Substitutions in a nanobody against a bacterial toxin

Target, a bacterial toxin: MIYRANKPEEAIKSQINKEKHGIDFVDAQNLWRDENALIIPANIVDEEIRYALISKFQNKCYIAIFTLRSDIYRIISVRRCRKNEEKNYEKDNGPRV

Starting nanobody binder, numbered sequentially along the chain: DVQLVESGGGLVQAGGSLRLSCAASGFTFSSRAMYWGRQAPGKGREWVSGINSDGSRTAYASSVKGRFTISRDNAKNTLYLQMNNLKPEDTALYYCVKMPHRVVAIDLFLPLPSYWGQGTQVTVSS

A model of the two together, with the target as the first chain:
Amino acid sequence: MIYRANKPEEAIKSQINKEKHGIDFVDAQNLWRDENALIIPANIVDEEIRYALISKFQNKCYIAIFTLRSDIYRIISVRRCRKNEEKNYEKDNGPRV
Amino acid sequence: DVQLVESGGGLVQAGGSLRLSCAASGFTFSSRAMYWGRQAPGKGREWVSGINSDGSRTAYASSVKGRFTISRDNAKNTLYLQMNNLKPEDTALYYCVKMPHRVVAIDLFLPLPSYWGQGTQVTVSS
């Protein structure tokens, strides 16, 4: 389970993310459907380990920051990839025949 | 459909050896890190070993380091675990594991929905 929209504070964060970055947390769940998505351990904030997911949805590259709580992934933010982040995704997804 | 089929388990005396195999299909095996996990009776799942996509990097749990060797043959889509100097505490159901996404570190076992085989039983008698 990646995201639950039934909490008011999560819905507010999701809408703010949509306004800033063009994607809400409901649509961002689709980033976990990409089996070629790349997960990078990020850093620790307030005793909480954060991870980055570099993934594609509708032919666009996104990076999602998320954390793990009680075996549930919680999306913190989602934005479009920078060029180096997209290169990392594409290098690992190079042509396969 | 991702399929992981483990084999090579059995009953062995302490100090003995076994070689486990995992036949993989339904995904591009050579592009993914792979892992072995185990579950002893009455205990939770435990990470055992990991190997990156080309086999150049491996990692082991401290309890098996120096005794177990993970390897892979990408031409045969097969993952291996050579287990030497087996101990009764190694008794467990051993699983081949694929993570749903690519992960940068092979010693990172995320609690994600993962693909686990049916397992192969290893029983070490004293």
């Amino acid at each position: 389970m990646i995201y639950r929209a039934n909490k008011p504070e999560e819905a507010i964060k999701s809408q703010i993310n949509k306004e800033k970055h063009g994607i809400d947390f409901v649509d961002a769940q689709n980033l976990w459907r990409d089996e070629n998505a790349l997960i990078i351990p990020a850093n620790i904030v307030d005793e909480e380990i954060r991870y980055a997911l570099i993934s594609k949805f509708q032919n666009k590259c996104y990076i999602a920051i998320f954390t793990l709580r009680s075996d549930i992934y919680r999306i913190i933010s989602v934005r479009r990839c920078r060029k180096n982040e997209e290169k990392n995704y594409e290098k690992d997804n190079g042509p396969r025949v | 459909d991702v399929q992981l089929v483990e084999s090579g388990g059995g009953l062995v005396q302490a100090g003995g050896s076994l070689r486990l195999s995992c036949a993989a299909s339904g995904f591009t095996f050579s592009s993914r890190a792979m892992y072995w996990g185990r579950q002893a009776p009455g205990k939770g799942r435990e990470w055992v070993s990991g190997i990156n996509s080309d086999g150049s990097r491996t990692a082991y749990a401290s309890s098996v380091k120096g005794r177990f060797t993970i390897s892979r043959d990408n031409a045969k889509n097969t993952l291996y675990l050579q287990m030497n100097n087996l101990k009764p505490e190694d008794t467990a159901l051993y699983y081949c594991v694929k993570m749903p996404h690519r992960v940068v570190a092979i010693d990172l076992f995320l609690p994600l929905p993962s693909y686990w085989g049916q397992g192969t039983q290893v029983t070490v008698s004293s």

All structures and binding effects here are predictions rather than measurements, and they may be mistaken.

Problem 1. Pro111, in the binder's CDR3 loop, rests against target Leu68. How does P111S compare with the starting design, our baseline? Solution. It scores far below the baseline and cannot be placed reliably on the toxin. A small polar side chain may be a poor neighbour for leucine. Proline stays.

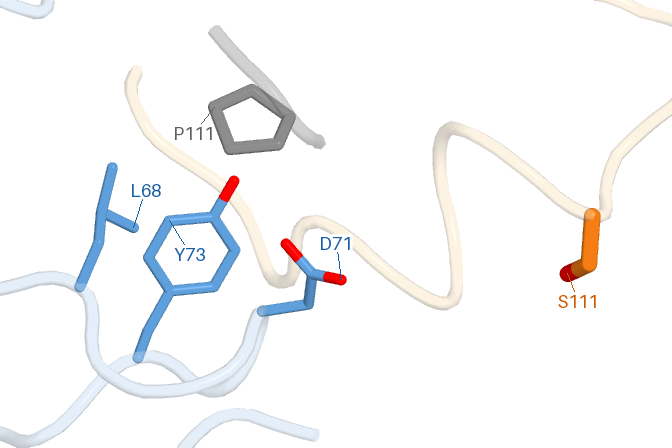
P111S overlaid on the baseline pose near target Leu68 and Tyr73, with the old side chain gray, the new one orange and target residues blue. Throughout, dashed lines are the polar contacts of just the one model drawn; the discussion ignores those that don't recur across predictions.

Problem 2. Binder Arg102, also in CDR3, hydrogen-bonds to the backbone of target Asn36 and Tyr89, lies against Leu38, and pairs its main chain with Ala37 and Ile39. What does R102K do? Solution. Computed binding goes down, and the pose becomes uncertain. Lysine keeps the charge, but probably cannot bridge separate backbone oxygens as arginine's broad guanidinium group can. Arginine is retained.

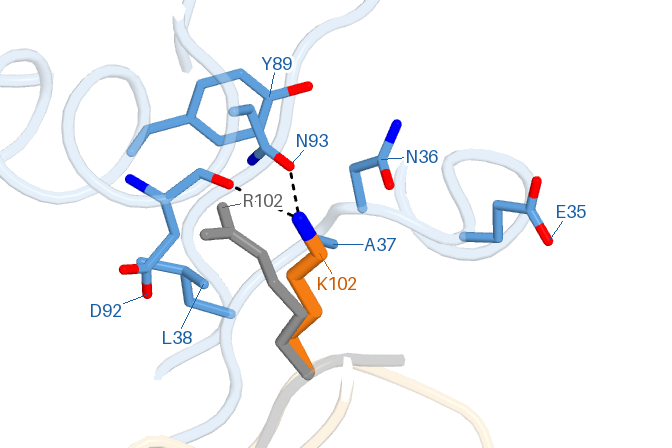
R102K near target Asn36, Leu38 and Tyr89.

Problem 3. Return to binder Pro111, beside target Leu68. What follows from P111V? Solution. The modelled interface improves, and this mutant becomes the baseline. Valine only grazes target Tyr51 and Leu68, but the pose shifts. Binder Arg32 gains a salt bridge to target Glu35, Arg57 reaches target Gly94, and Leu108 trades target Pro41 for Tyr51. Replacing proline may let the loop resettle while keeping the hydrocarbon bulk that serine lacks.

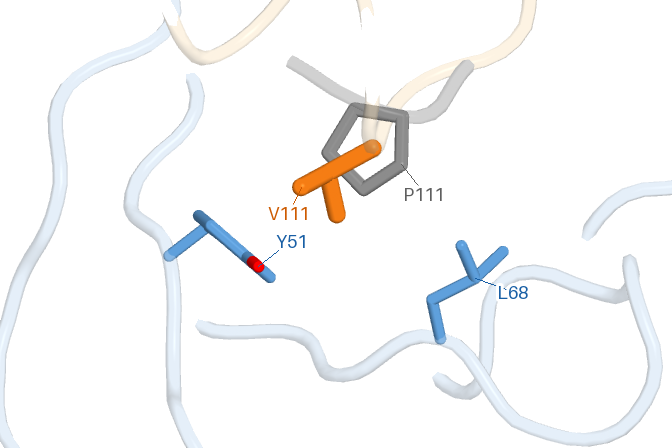
P111V beside target Tyr51 and Leu68, with the old binder overlaid on the new pose.

Problem 4. Binder His101 sits against target Trp32, Ala37 and Ile39, and hydrogen-bonds to the backbone of Trp32 and Asp34. How does H101Y fare? Solution. It is predicted to be advantageous and is carried forward. Tyrosine keeps these contacts except the Asp34 bond, and its larger ring plausibly fills the hydrophobic patch better. Elsewhere, binder Asp107 gains a hydrogen bond to target Tyr51, while binder Val104 leaves target Leu38.

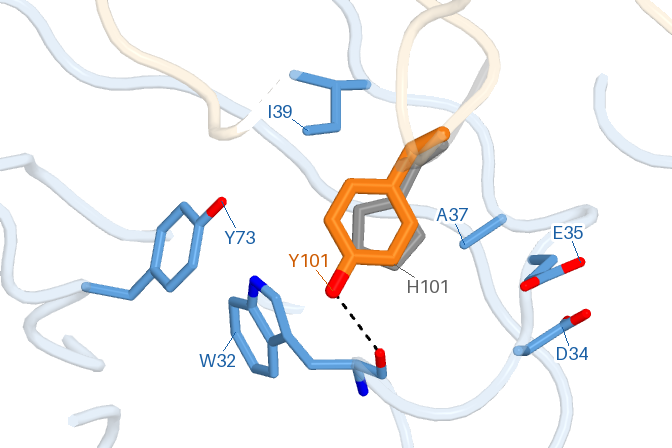
H101Y among target Trp32, Asp34, Ala37 and Ile39.

Problem 5. In CDR3, binder Val103 brushes target Leu38, Ile39, Gly94 and Pro95, while Ala105 contacts target Pro41 and Tyr51. What happens with V103I and A105S together? Solution. The mutant scores above the baseline and replaces it. Ile103 remains peripheral, and Ser105 keeps only Pro41. Binder Val104 now meets target Leu38 and Asn93, and Pro113 meets target Tyr73, although the Asp107 bond disappears. A subtle loop adjustment may be responsible, but neither substitution can be credited alone.

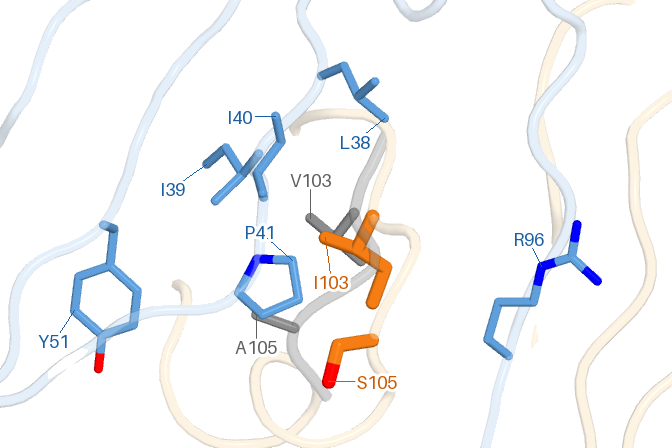
V103I and A105S near target Leu38, Ile39, Pro41 and Tyr51.

Problem 6. In CDR2, binder Ile51 skims target Pro95 and Ser53 hydrogen-bonds to target Asp92. In CDR3, Tyr101 occupies the target's Trp32 patch and Ser105 touches its Pro41. What is the effect of I51L, S53R, Y101M and S105K? Solution. Computed binding goes down sharply, so all are discarded. The pose shifts, and although Arg53 forms a salt bridge with Asp92, Met101 loses the hydrogen bond to Trp32. Leu51 and Lys105 keep their predecessors' partners. The lost bond may contribute, but the causes are entangled.

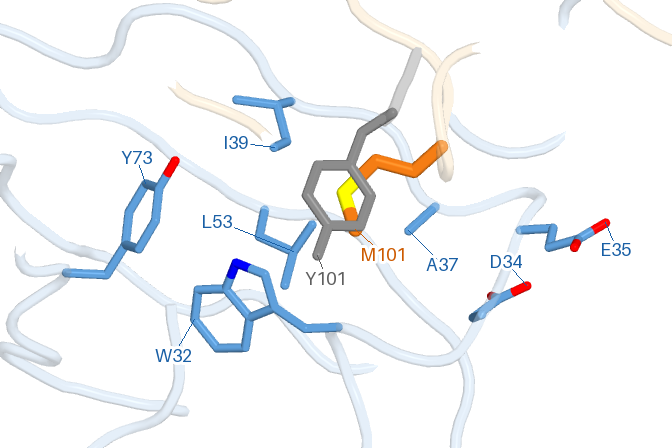
Y101M beside target Trp32, Ala37 and Ile39.

Problem 7. Binder Ser114, late in CDR3, has no lasting contact with the toxin. Does S114A matter? Solution. It is predicted to be tolerated, scoring level with the baseline, which stays. Alanine also makes no steady contact, so the serine hydroxyl seems dispensable.

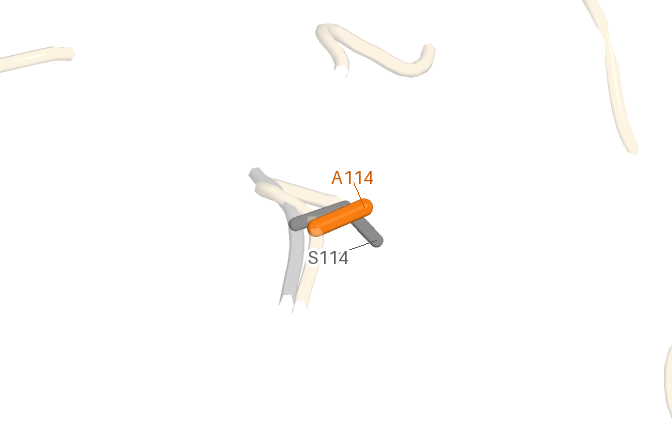
S114A, with no target residue near enough to draw.

Problem 8. Binder Ser53 bonds to target Asp92, Tyr101 to Trp32, and Arg102 to the backbone of Asn36, Tyr89 and now Lys91, while Ser105 adjoins target Pro41. How do S53Y, Y101A, R102M and S105Y perform? Solution. The combination is predicted to be severely damaging and is dropped. No dependable pose emerges. Removing both the ring at 101 and the guanidinium at 102 probably strips away central anchors, though the new tyrosines could also interfere.

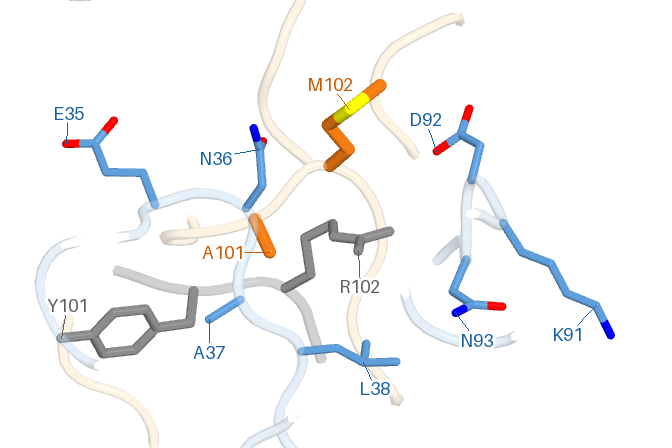
R102M and Y101A overlaid on the baseline pose near target Asn36, Ala37, Leu38 and Lys91.

Problem 9. Binder Val104 lies against target Leu38 and Asn93, and Val111 lightly touches target Tyr51 and Leu68. Binder Met99 and Ser114 have no steady partners. What do M99R, V104S, V111K and S114A produce? Solution. Computed binding goes up, and all four enter the baseline. Ser104 hydrogen-bonds to the backbone of target Ile39 through both its main chain and its side chain. Lys111 stays peripheral, its long hydrocarbon stem perhaps standing in for valine, while Arg99 and Ala114 remain unengaged. Binder Tyr101 gains target Tyr73, and Leu108 gains target Ile40 and Pro41. Serine's bonds are an attractive explanation, but no mutant isolates them.

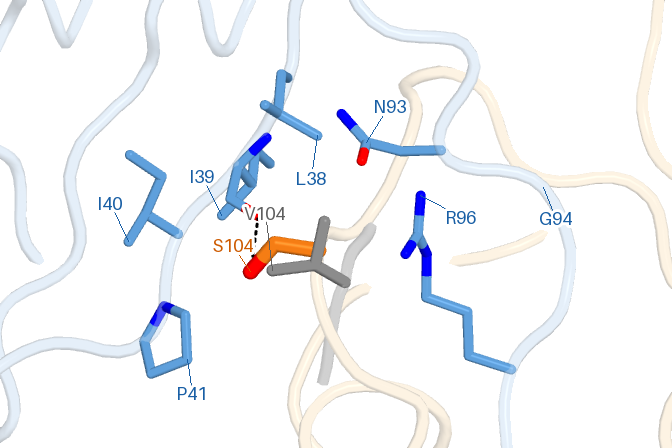
V104S near target Leu38, Ile39 and Asn93.

Problem 10. Binder Tyr35, in CDR1, just reaches target Pro95, and Leu112 in CDR3 covers target Ile39 and Tyr51. Where do Y35F and L112Y leave the design? Solution. The modelled interface is about as good as before, and the baseline stands. Phe35 settles against Pro95, and Tyr112 adds target Met1, Phe66 and Leu68, but binder Tyr101 loses target Tyr73. Gains and losses may cancel.

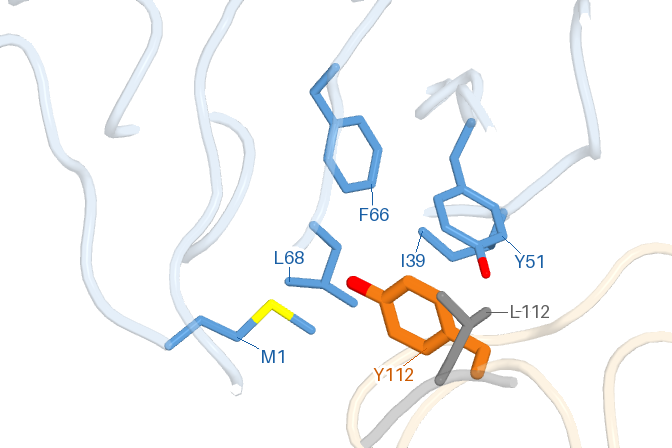
L112Y among target Met1, Ile39, Tyr51, Phe66 and Leu68.

Problem 11. Binder Arg32, in CDR1, lies along target Glu35 and hydrogen-bonds to its backbone. What comes of R32K? Solution. Computed binding holds steady, and arginine is kept. Lysine exchanges the backbone bond for a salt bridge with the same glutamate. Either long, positive side chain appears to suit this acidic neighbour.

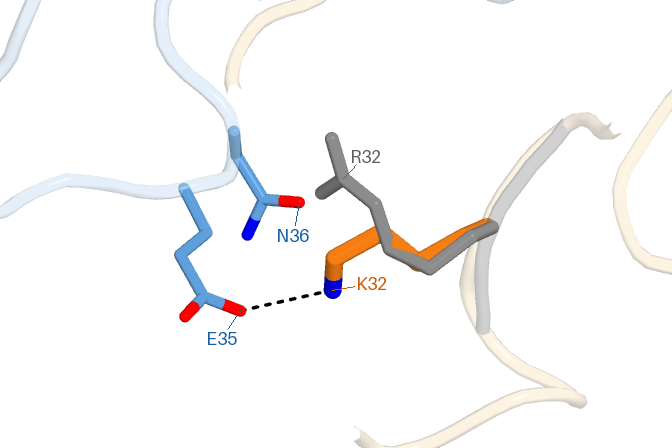
R32K beside target Glu35 and Asn36.

Problem 12. Binder Tyr101 bonds to target Trp32 and also contacts Ala37, Ile39 and Tyr73. Binder Ile103 grazes target Leu38, Ile39 and Asn93. How does the pair Y101F and I103S score? Solution. It falls far below the baseline, with no trustworthy pose, and is set aside. Phenylalanine keeps the ring but lacks the hydroxyl that presumably bonds to Trp32. Serine removes hydrophobic bulk and a branched side chain that favors an extended backbone. Either loss could matter.

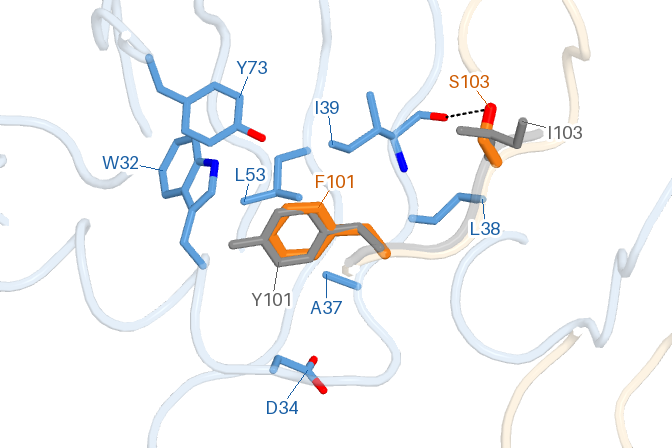
Y101F and I103S near target Trp32, Ala37, Leu38 and Ile39.

Problem 13. Binder Pro100 skims target Glu35, and neighbouring Tyr101 fills the target's Trp32 patch. What results from P100N with Y101M? Solution. The modelled interface deteriorates, leaving the baseline in place. Asn100 makes only glancing contact with target Asp34 and Glu35. Met101 preserves much of the hydrophobic contact but loses the Trp32 hydrogen bond and Tyr73. This again suggests a preference for tyrosine, although losing proline may also loosen the loop.

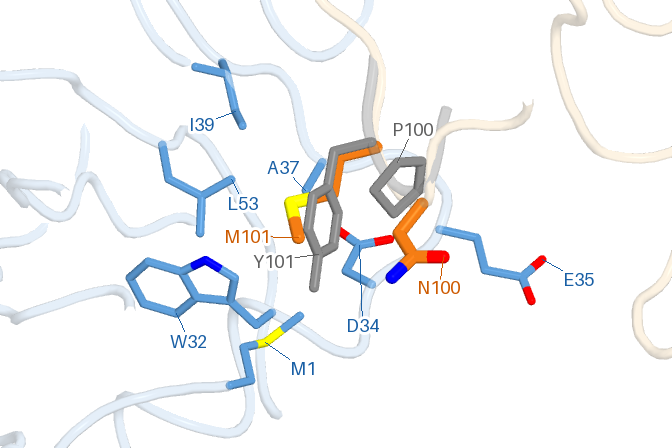
Y101M and P100N near target Trp32, Asp34, Glu35 and Ile39.

Problem 14. Binder Ala59, in CDR2, rests on target Pro95 and Arg96, and Leu112 on target Ile39 and Tyr51. What is predicted for A59E with L112F? Solution. The pair is predicted to be damaging and is not kept. Glu59 trades Arg96 for target Val97, forming no salt bridge. Phe112 adds target Phe66, Leu68 and Tyr73, while binder Tyr101, Leu108 and Pro113 lose target Tyr73, Ile40 and Leu68, respectively. As with tyrosine at 112, the ring may displace its neighbours, though glutamate could account for the decline.

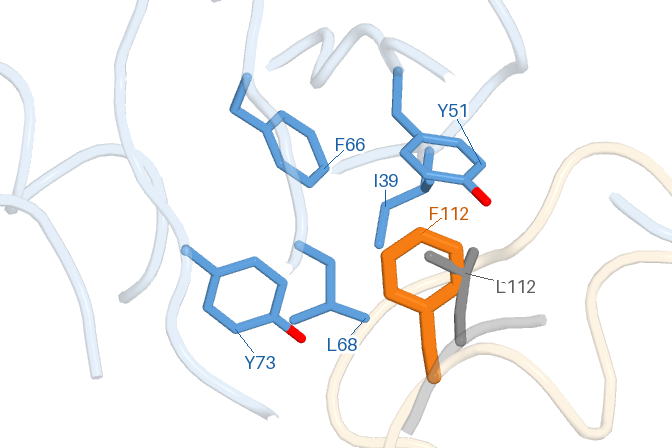
L112F among target Ile39, Tyr51, Phe66, Leu68 and Tyr73.

Problem 15. Binder Tyr35 has only a faint contact with target Pro95. How does Y35R compare? Solution. This mutant scores below the baseline, so tyrosine remains. Arginine reaches target Val97, and other binder residues find new contacts along the toxin's tail. However, binder Arg57 loses its hydrogen bond to the backbone of target Asp92, and Ser104 loses a bond to target Ile39. Replacing the ring with a flexible, charged side chain may disturb these interactions indirectly.

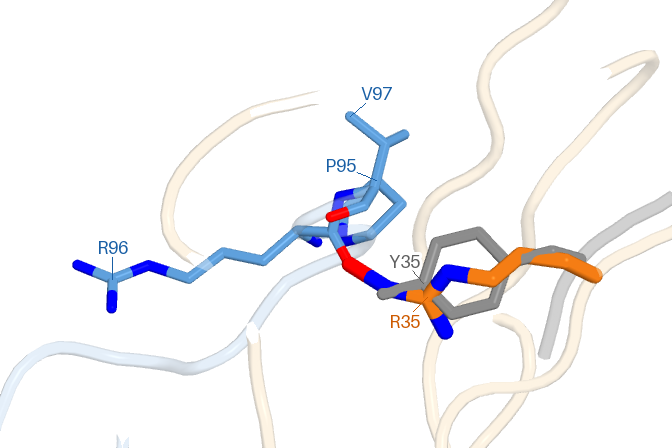
Y35R near target Pro95, Arg96 and Val97.

Problem 16. Binder Leu108 spans target Ile39, Ile40, Pro41 and Tyr51, while Tyr101 bonds to target Trp32. What do Y101M and L108H do together? Solution. Computed binding goes down, and neither is adopted. Met101 again lacks the Trp32 bond and the Tyr73 contact. His108 gains target Ile49 but gives up Ile39 and Ile40, and binder Ser104 loses a bond to Ile39. Polar histidine may suit this greasy surface less than leucine does, but its effect cannot be separated from methionine's.

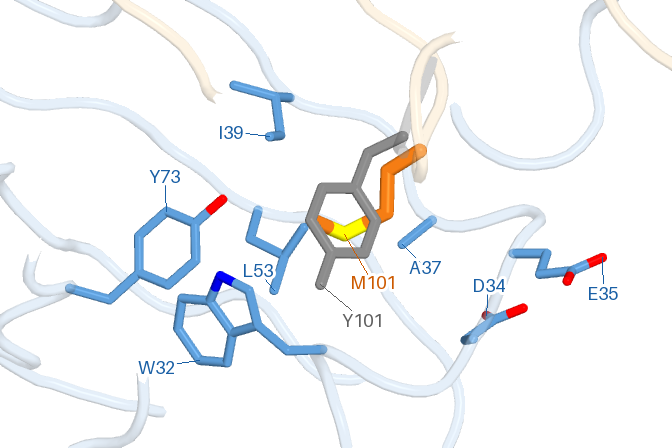
Y101M near target Trp32, Ala37, Ile39 and Tyr73.

Problem 17. Binder Arg102 and Ser104 hydrogen-bond along the target's Asn36 to Ile39 stretch, Ile106 brushes target Arg96, and Leu108 covers target Ile39 to Pro41 and Tyr51. What follows from R102Y, S104H, I106Y and L108F? Solution. The modelled interface deteriorates drastically, and the baseline is retained. The binder has no convincing placement. These rings may crowd the backbone pairing, and arginine is lost again, but individual effects are unresolved.

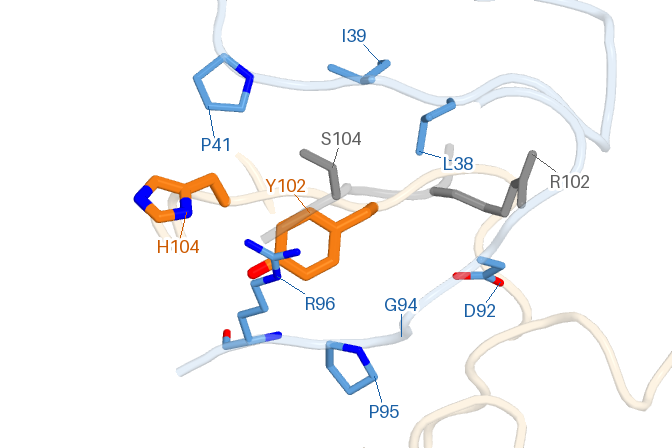
R102Y and S104H near target Leu38, Ile39, Pro41 and Asp92.

Problem 18. Binder Gly50 and Ile51 lie just within reach of target Pro95, Arg102 bonds to the target backbone, and Pro113 contacts target Leu68. How do G50A, I51V, R102E and P113V fare? Solution. They score far below the baseline, give no reliable pose and are discarded. Glutamate is a likely contributor, since its carboxylate cannot donate hydrogen bonds to backbone oxygens. The other substitutions may add to the loss.

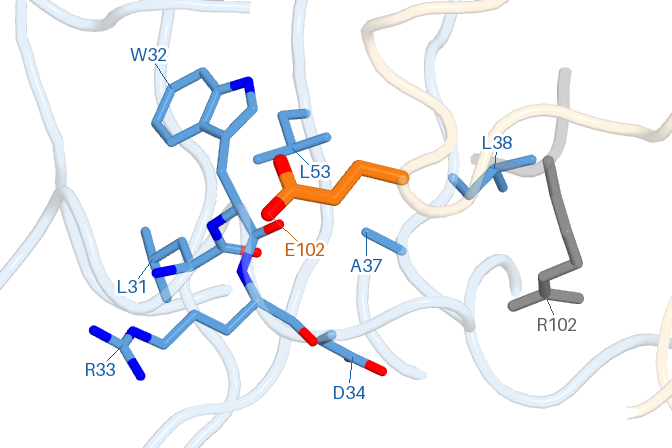
R102E overlaid on the baseline pose near target Trp32, Asp34, Ala37 and Leu38.

Problem 19. Binder Arg57, in CDR2, makes a salt bridge and a backbone hydrogen bond with target Asp92 and touches Gly94. Binder Ile103 skims target Leu38, Ile39 and Asn93, Ser104 bonds to Ile39, and Ser105 now has no steady partner. What is the effect of R57Y, I103T, S104V and S105V? Solution. The set is predicted to be highly damaging, the pose is left undetermined, and the baseline stays. Losing arginine's charge and the hydroxyl at 104 may contribute. Earlier baselines accommodate Val104, however, so it is unlikely to be the whole explanation.

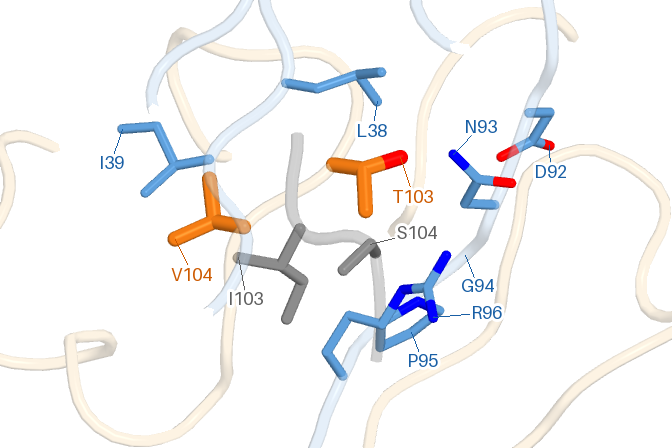
I103T and S104V near target Leu38, Ile39, Asn93 and Gly94.

The best design is the mutant from Problem 9. It carries M99R, H101Y, V103I, V104S, A105S, P111K and S114A, scores far above the start, and has a confidently predicted interface.

Its sequence: DVQLVESGGGLVQAGGSLRLSCAASGFTFSSRAMYWGRQAPGKGREWVSGINSDGSRTAYASSVKGRFTISRDNAKNTLYLQMNNLKPEDTALYYCVKRPYRISSIDLFLKLPAYWGQGTQVTVSS

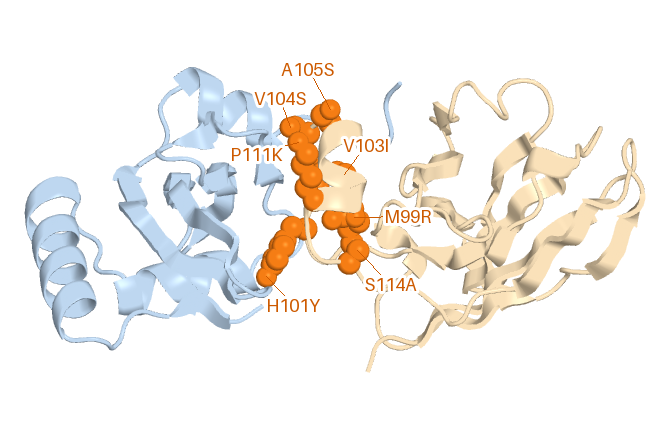
The whole final complex, with the target pale blue, the binder pale orange and side chains that differ from the start shown as orange spheres.

The predictions favor a CDR3 that pairs its backbone with target Ala37 and Ile39. Binder position 102 prefers arginine, which bonds to the backbone of target Asn36, Tyr89 and Lys91, and even lysine falls short. Position 101 favors tyrosine, combining a ring for the target's Trp32 patch with a hydrogen-bond donor. Serine at 104 fits beside the Ile39 backbone, though its benefit is seen only in combination.

Around this core, the models favor leucines at binder positions 108 and 112 over target Ile39 and Tyr51, and retain Pro113 against target Leu68. Positive side chains suit the acidic residues: arginine or lysine at 32 for target Glu35, and arginine at 57 for target Asp92. Position 111 accepts valine or lysine, while 114 takes serine or alanine equally well.

The predictions argue against replacing Arg102, putting serine at 111 or arginine at 35, and, less certainly, removing tyrosine's ring or hydroxyl at 101. Aromatic rings at 112 bring no computed gain in the pairs tried, and added contacts deserve caution when they come at the cost of existing hydrogen bonds.